# Mutating a minibinder against the lipoprotein VirB7

The target was VirB7, a putative lipoprotein of a bacterial type IV secretion system: MKKLFIAALAVVALAGCKEEGGAFVGQWKNNAKMPETITVTEASGGYRAVAQIDEDKKGYMNVEVVLKAESDKLLVRDKDGKRALEIAADGKMTSYLRHGKDDTFTKVN

The starting binder had 69 residues: DALDAAEQAALAALAKRDPAAFIRYLSDNPRPVTISDGDTTMTVRGVSSPKFADYIADYVEFAFDDDDQ

The site had two parts. The binder's second strand and adjoining loops paired, backbone to backbone, with target residues from Lys58 to Val66. Its third helix laid Phe52, Tyr55, Tyr59 and Phe62 across a surface that included target Met34, Ile53, Met61 and Leu97, bordered by the charges of target Glu36, Arg77 and Arg98.

All structures and outcomes here came from computational prediction, and no affinity was measured. Each mutant was built on the running best and compared with it. Residues belong to the binder unless marked as the target's.

## Mutant 1: p.Thr41Lys/p.Met42His/p.Val47Asn/p.Phe52Tyr

This mutant scored below the starting design. In the strand, Lys41 lost the backbone hydrogen bond to target Glu64, and His42 traded target Met61 and Val63 for target Val65. In the helix, Tyr52 lost target Tyr60 and Met61. Both pairing and packing seemed to suffer, though no single mutation could be blamed.

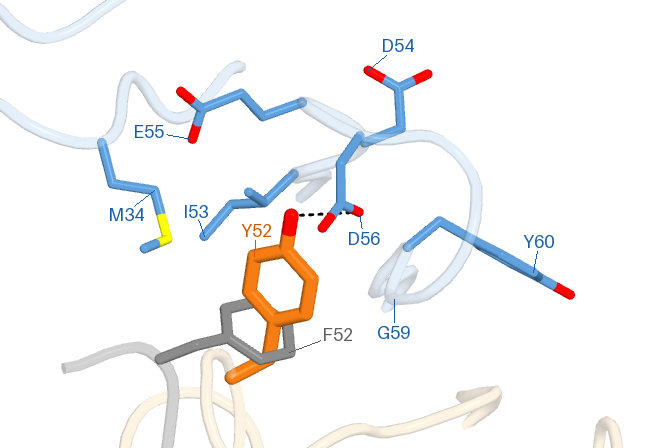
p.Phe52Tyr near target Met34, Ile53 and Tyr60, with the old side chain gray, the new one orange and target residues blue. Here and below, any dashes link polar atoms that lie close in one sampled model; only those that persist from model to model count as bonds in the text.

## Mutant 2: p.Tyr25Arg/p.Gly38Glu/p.Lys51Glu

Computed binding stayed about level. Position 25, in the second helix, made no lasting target contact, and position 51 only grazed target Met34 with either charge. Glu38 reached from its loop to target Lys79, without a net benefit.

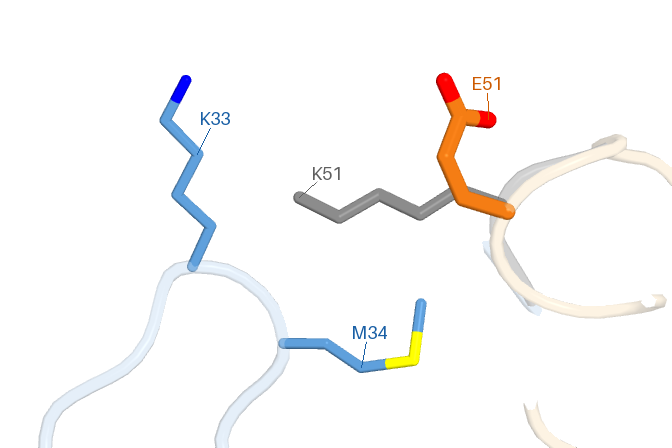
p.Lys51Glu beside target Lys33 and Met34.

## Mutant 3: p.Phe52Val/p.Asp54Ser/p.Asp68Lys

Predicted affinity hardly moved, and the starting design remained the running best. The smaller Val52 gave up target Ile53, Tyr60 and Met61 while reaching target Glu55. Replacing Asp68 removed a negative charge near target Asp80, so gains and losses may have cancelled.

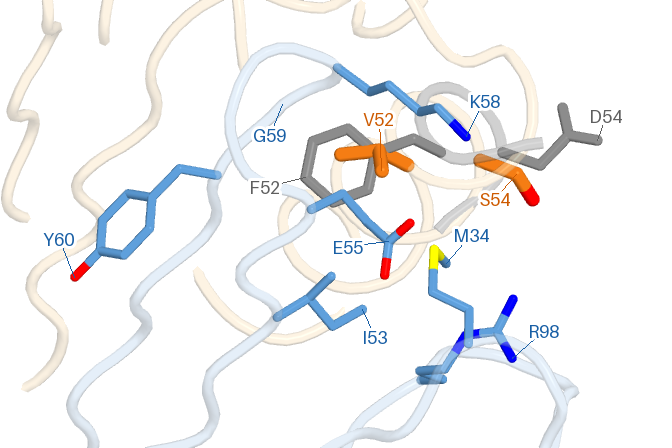
p.Phe52Val/p.Asp54Ser with target Met34, Ile53, Glu55 and Arg98.

## Mutant 4: p.Gly38Glu/p.Tyr55Arg/p.Ile56Val/p.Glu61Leu

These mutations were predicted to improve binding, and all four were carried forward. Arg55 preserved the tyrosine's packing against target Met34, Ile53 and Arg98 and added a salt bridge to target Glu36. A long side chain with a charged tip plausibly suited this mixed surface, despite the nearby positive charge of target Arg98. Leu61 still lay against target His99, and the individual contributions were unresolved.

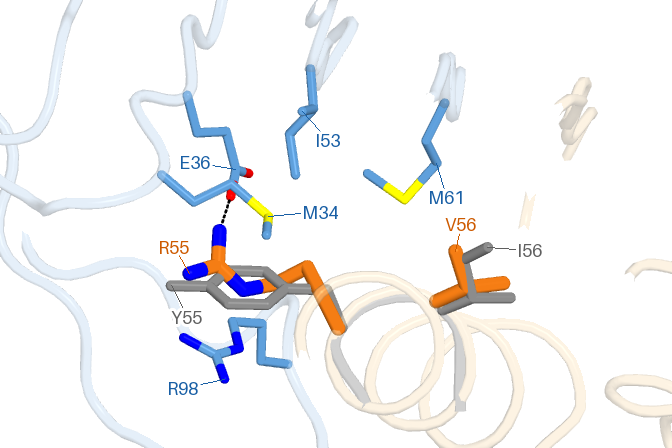
p.Tyr55Arg/p.Ile56Val with target Glu36, Ile53, Met61 and Arg98.

## Mutant 5: p.Asp39Gly

Computed binding went up, and Gly39 joined the running best. This loop position kept its backbone hydrogen bond to target Val66 but shed its packing against target Val66 and Lys79. Glycine may have eased the turn into the strand, or relieved repulsion from target Asp78, which had neighbored Asp39 in the starting design.

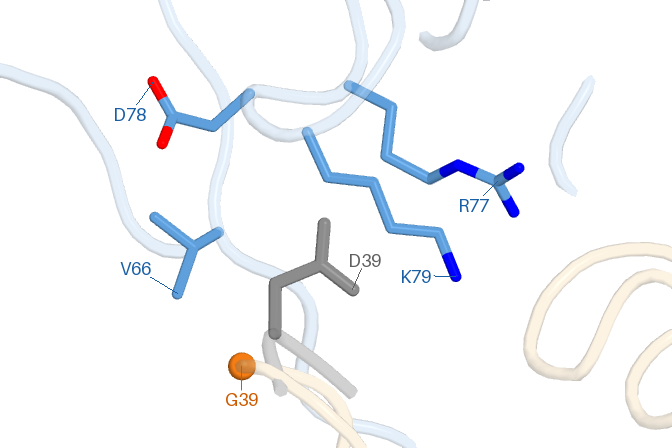
p.Asp39Gly beside target Val66, Asp78 and Lys79.

## Mutant 6: p.Lys51Glu/p.Phe52Leu/p.Arg55Tyr/p.Leu61Arg

This combination was expected to reduce affinity. Leu52 no longer reached target Met34, Tyr60 or Met61, and Tyr55 exchanged the salt bridge with target Glu36 for a hydrogen bond to target Arg98. Either loss could have outweighed the new contact between Glu51 and target Met34.

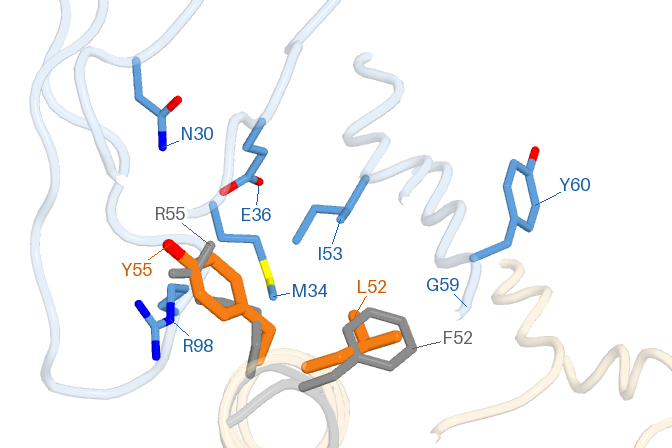
p.Phe52Leu/p.Arg55Tyr with target Met34, Glu36, Ile53 and Arg98.

## Mutant 7: p.Met42Asn

Computed binding fell sharply. Met42 had extended from the strand onto target Val63, whereas Asn42 found no stable partner. A short, polar amide was probably a poor cover for this hydrophobic spot.

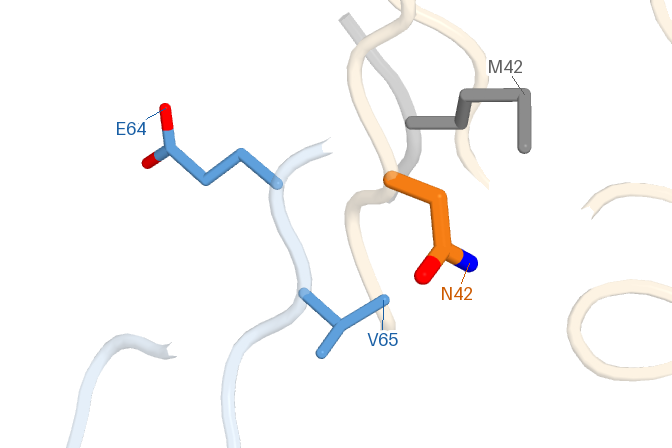
p.Met42Asn near target Glu64 and Val65, with the old binder superimposed on the new pose.

## Mutant 8: p.Pro19Val/p.Phe52Met/p.Arg55Tyr

The mutant scored below the running best. Position 19 lay outside the interface, and Met52 retained the phenylalanine's partners except target Gly59. Tyr55 again lacked the salt bridge to target Glu36, a plausible cost that was not tested alone.

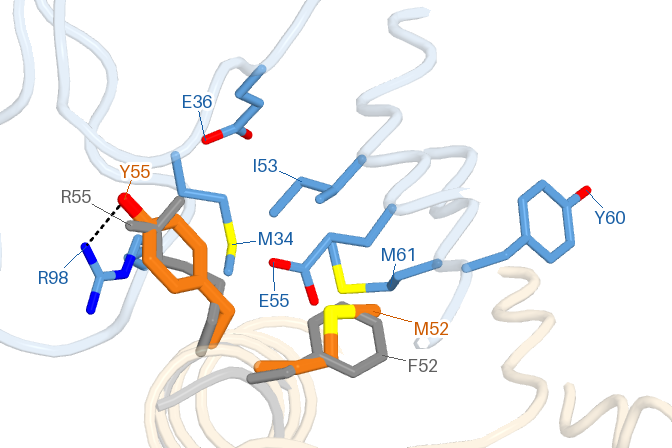
p.Phe52Met/p.Arg55Tyr with target Glu36, Ile53, Met61 and Arg98.

## Mutant 9: p.Phe52Trp

Enlarging the ring was predicted to impair binding. Trp52 stayed against target Ile53, Tyr60 and Met61 but lost target Met34 and Gly59, suggesting that shape mattered more here than aromatic area.

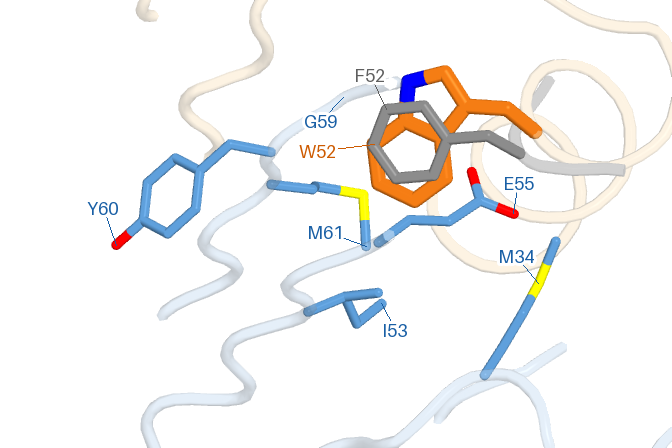
p.Phe52Trp among target Met34, Ile53, Tyr60 and Met61.

## Mutant 10: p.Phe52Leu

With leucine alone, computed binding went down. Leu52 held target Met34, Ile53 and Gly59 but not target Tyr60 and Met61. Phenylalanine's ability to span both groups probably helped in this background, although valine had been tolerated among different neighbors in mutant 3.

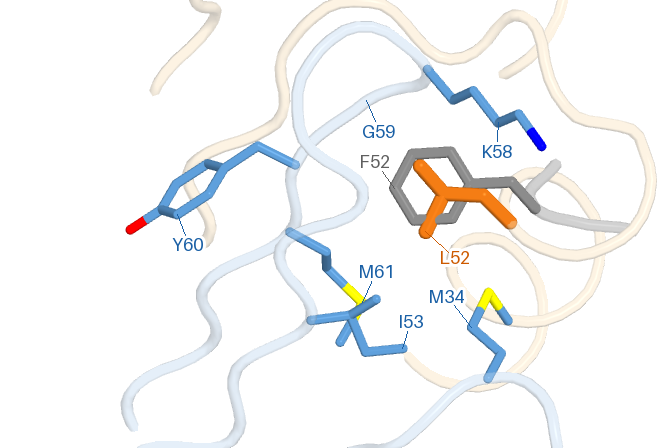
p.Phe52Leu among target Met34, Ile53, Gly59 and Met61.

## Mutant 11: p.Phe52Ala/p.Val56Phe/p.Phe62Met

A large drop in predicted affinity followed. Ala52 touched only target Met34, while Phe56, a helical turn away, took over target Ile53, Tyr60 and Met61. Met62 lost target Lys82, Ala84 and Tyr96. The new ring apparently could not make up for the two removed.

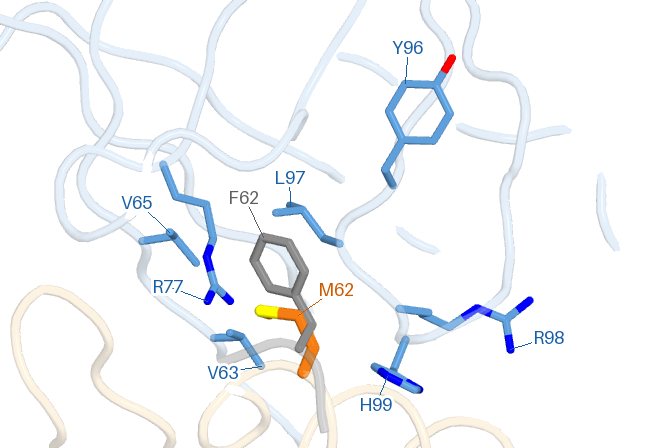
p.Phe62Met near target Arg77, Tyr96 and Leu97.

## Mutant 12: p.Gly39Ile/p.Arg45Val/p.Gly46Glu

This mutant scored far below the running best, which the contacts did little to explain. Ile39 added packing against target Val66, Arg77 and Lys79, Val45 still paired with target Tyr60, and Glu46 met target Lys58. Replacing the glycines at both ends of the strand may have strained the loops.

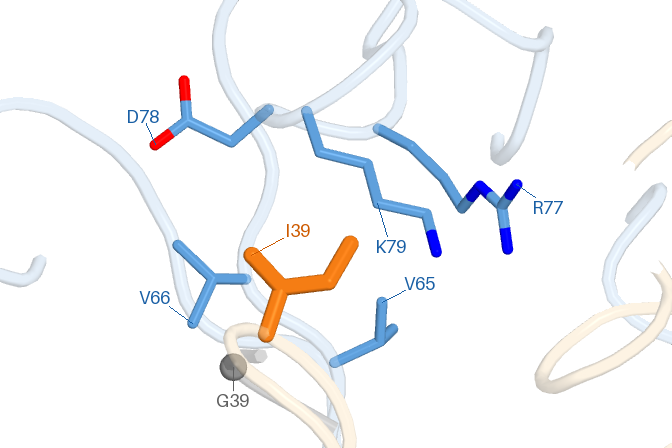
p.Gly39Ile beside target Val66, Arg77 and Lys79.

## Mutant 13: p.Val44Leu/p.Arg45Leu/p.Lys51Ala

Together these mutations were expected to reduce affinity. Leu44 gained packing against target Met61, Leu45 stayed paired with target Tyr60, and Ala51 removed a positive charge near target Lys33. Elsewhere, Val56 lost target Met61 and Thr40 lost target Val65, but no clear cause emerged.

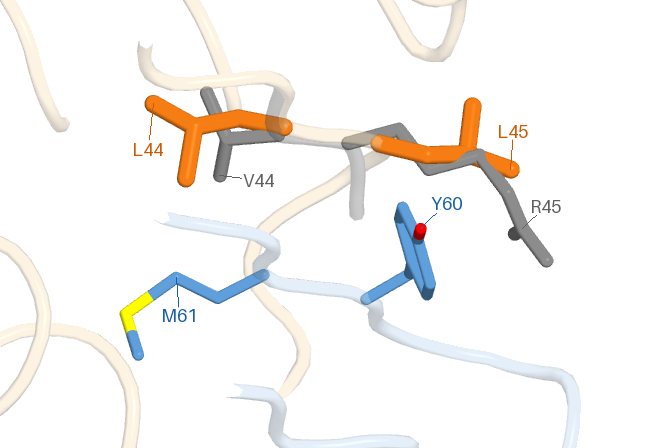
p.Val44Leu/p.Arg45Leu alongside target Tyr60 and Met61.

## Mutant 14: p.Thr41Met/p.Arg55Ile/p.Asp58Tyr/p.Phe62Leu

Computed binding declined. Met41 preserved its strand pairing, but Ile55 lost the salt bridge to target Glu36, and Tyr58 lost those to target Arg98 and Lys101. Leu62 gained target His99 while releasing target Lys82, Ala84 and Tyr96. Packing alone seemed an inadequate substitute for the helix's charge pairs.

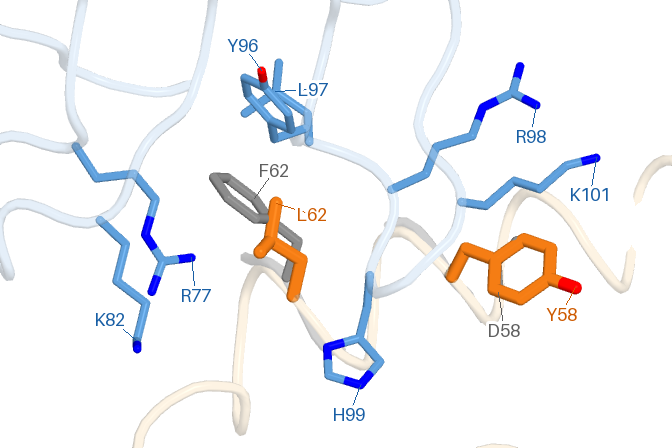
p.Asp58Tyr/p.Phe62Leu with target Arg77, Leu97, Arg98 and Lys101.

## Mutant 15: p.Met42Leu/p.Arg45Leu/p.Gly46Asp/p.Tyr59Pro

These mutations were predicted to impair binding severely, and the modelled complex was too uncertain for its contacts to be read. Tyr59 had hydrogen-bonded to target Glu36 and rested on target Ala51, Met61, Val63, Leu97 and Arg98. Proline removes that ring and tends to break helices, making it a likely but unproven cause.

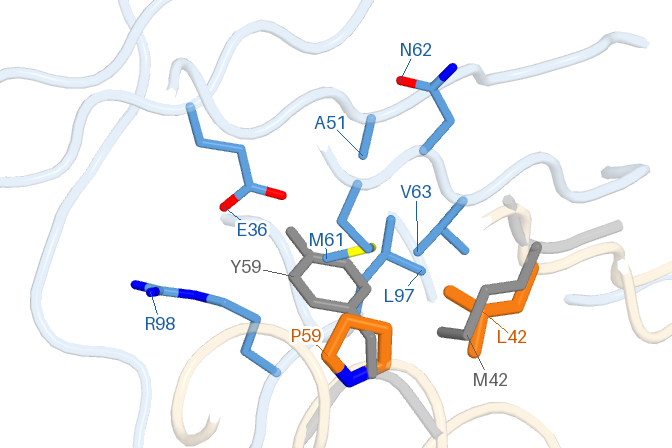
p.Met42Leu/p.Tyr59Pro with target Glu36, Met61, Val63 and Leu97.

## Mutant 16: p.Thr40Val/p.Lys51Glu/p.Ala63Gln

This mutant scored above the running best and replaced it. Where Ala63 had only brushed the target, Gln63 reached target Val65 and hydrogen-bonded to the backbone of target Leu97. Val40 kept its contact with target Val65 using a fully nonpolar side chain, and Glu51 removed the like-charge pairing with target Lys33. Any of the three could have contributed.

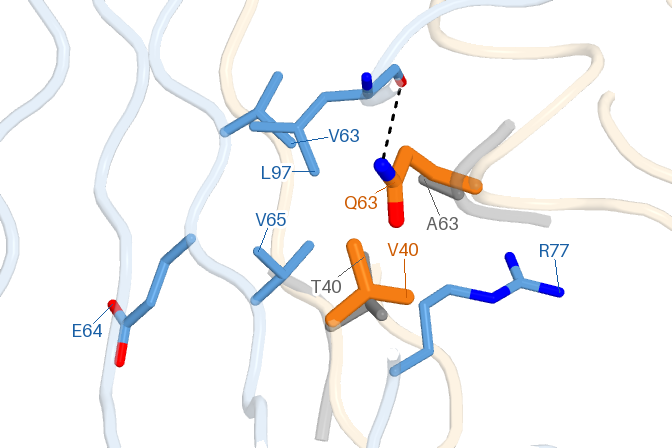
p.Thr40Val/p.Ala63Gln near target Val65, Arg77 and Leu97.

## Mutant 17: p.Ala2Glu/p.Met42Leu/p.Leu61Arg/p.Gln63Asn

Expected affinity was essentially unchanged, and the mutations were not kept. Glu2 had no target partner, Leu42 only skimmed target Met61 and Val63, and Arg61 still met target His99. Asn63 lost target Val65 but kept the hydrogen bond to target Leu97. Conserving the chemistry at positions 42 and 63 may have cushioned the looser packing.

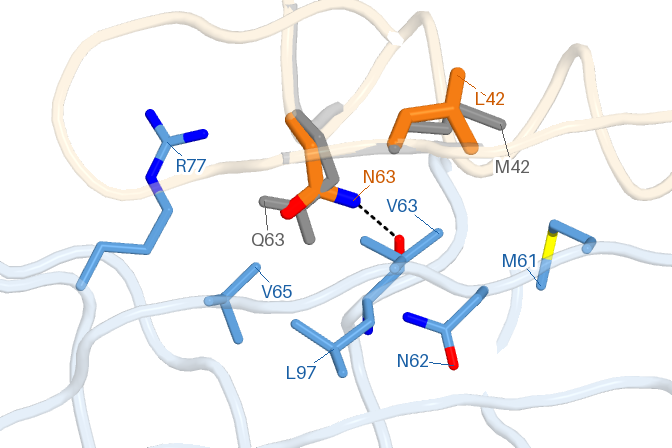
p.Met42Leu/p.Gln63Asn with target Met61, Val63, Val65 and Leu97.

## Mutant 18: p.Glu51Asp/p.Phe62Tyr/p.Gln63Leu

Here computed binding went down. Tyr62 gained hydrogen bonds with target Lys82 and Arg83, but Leu63, lacking an amide, lost the one to target Leu97. Both position 63 and Val40 left target Val65, and Asp65 lost its salt bridge to target Lys82. The rearrangement seemed to cost more than it supplied.

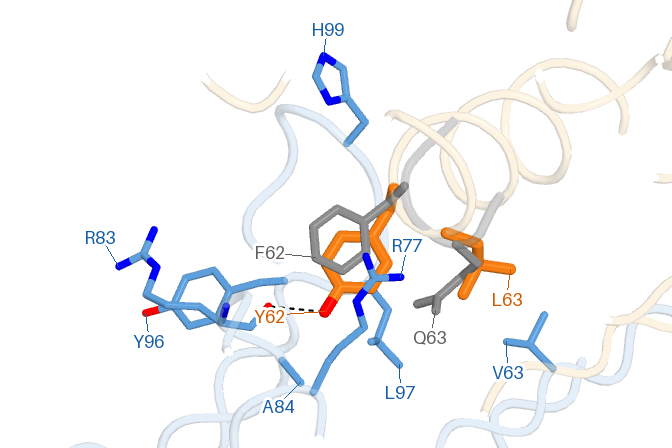
p.Phe62Tyr/p.Gln63Leu with target Val63, Arg77, Arg83 and Leu97.

## Mutant 19: p.Asp37Tyr

This first-strand mutation was expected to reduce affinity greatly. Both side chains only grazed target Lys79, so direct contacts did not explain the drop. Asp37 had formed a salt bridge with that lysine in the starting design, and its charge or a role in the local fold may have mattered.

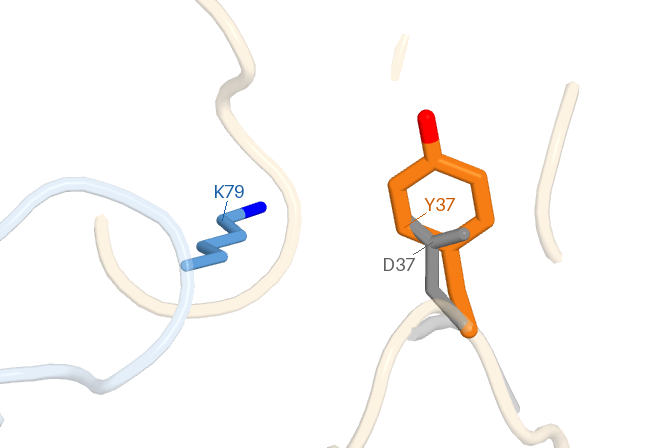
p.Asp37Tyr near target Lys79.

## The final design

Mutant 16 was the overall best, scoring far above the start with a confidently predicted interface. It carried p.Gly38Glu/p.Asp39Gly/p.Thr40Val/p.Lys51Glu/p.Tyr55Arg/p.Ile56Val/p.Glu61Leu/p.Ala63Gln.

Its sequence was: DALDAAEQAALAALAKRDPAAFIRYLSDNPRPVTISDEGVTMTVRGVSSPEFADRVADYVLFQFDDDDQ

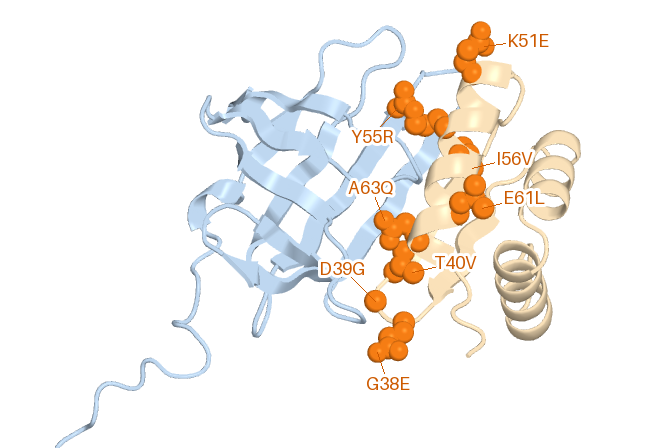
The final complex, with the target pale blue, the binder pale orange and side chains that differ from the start as orange spheres.

## What the predictions favored

Along target Tyr60 to Val66, the predictions favored a paired strand, entered through Gly39, with a hydrophobic residue at position 42 facing target Met61 and Val63. On the helix, they favored Phe52 over leucine or tryptophan for the patch around target Ile53. These preferences, and that for Asp37 over tyrosine, rested on single mutations.

Combined mutations gave less direct support to Tyr59 and Phe62 as aromatic anchors, Arg55 opposite target Glu36, Asp58 opposite target Arg98, and an amide at position 63 for the backbone of target Leu97. The changes to avoid were a polar residue at position 42, proline in the helix, loss of the helix's rings or salt bridges, and replacement of both glycines flanking the strand.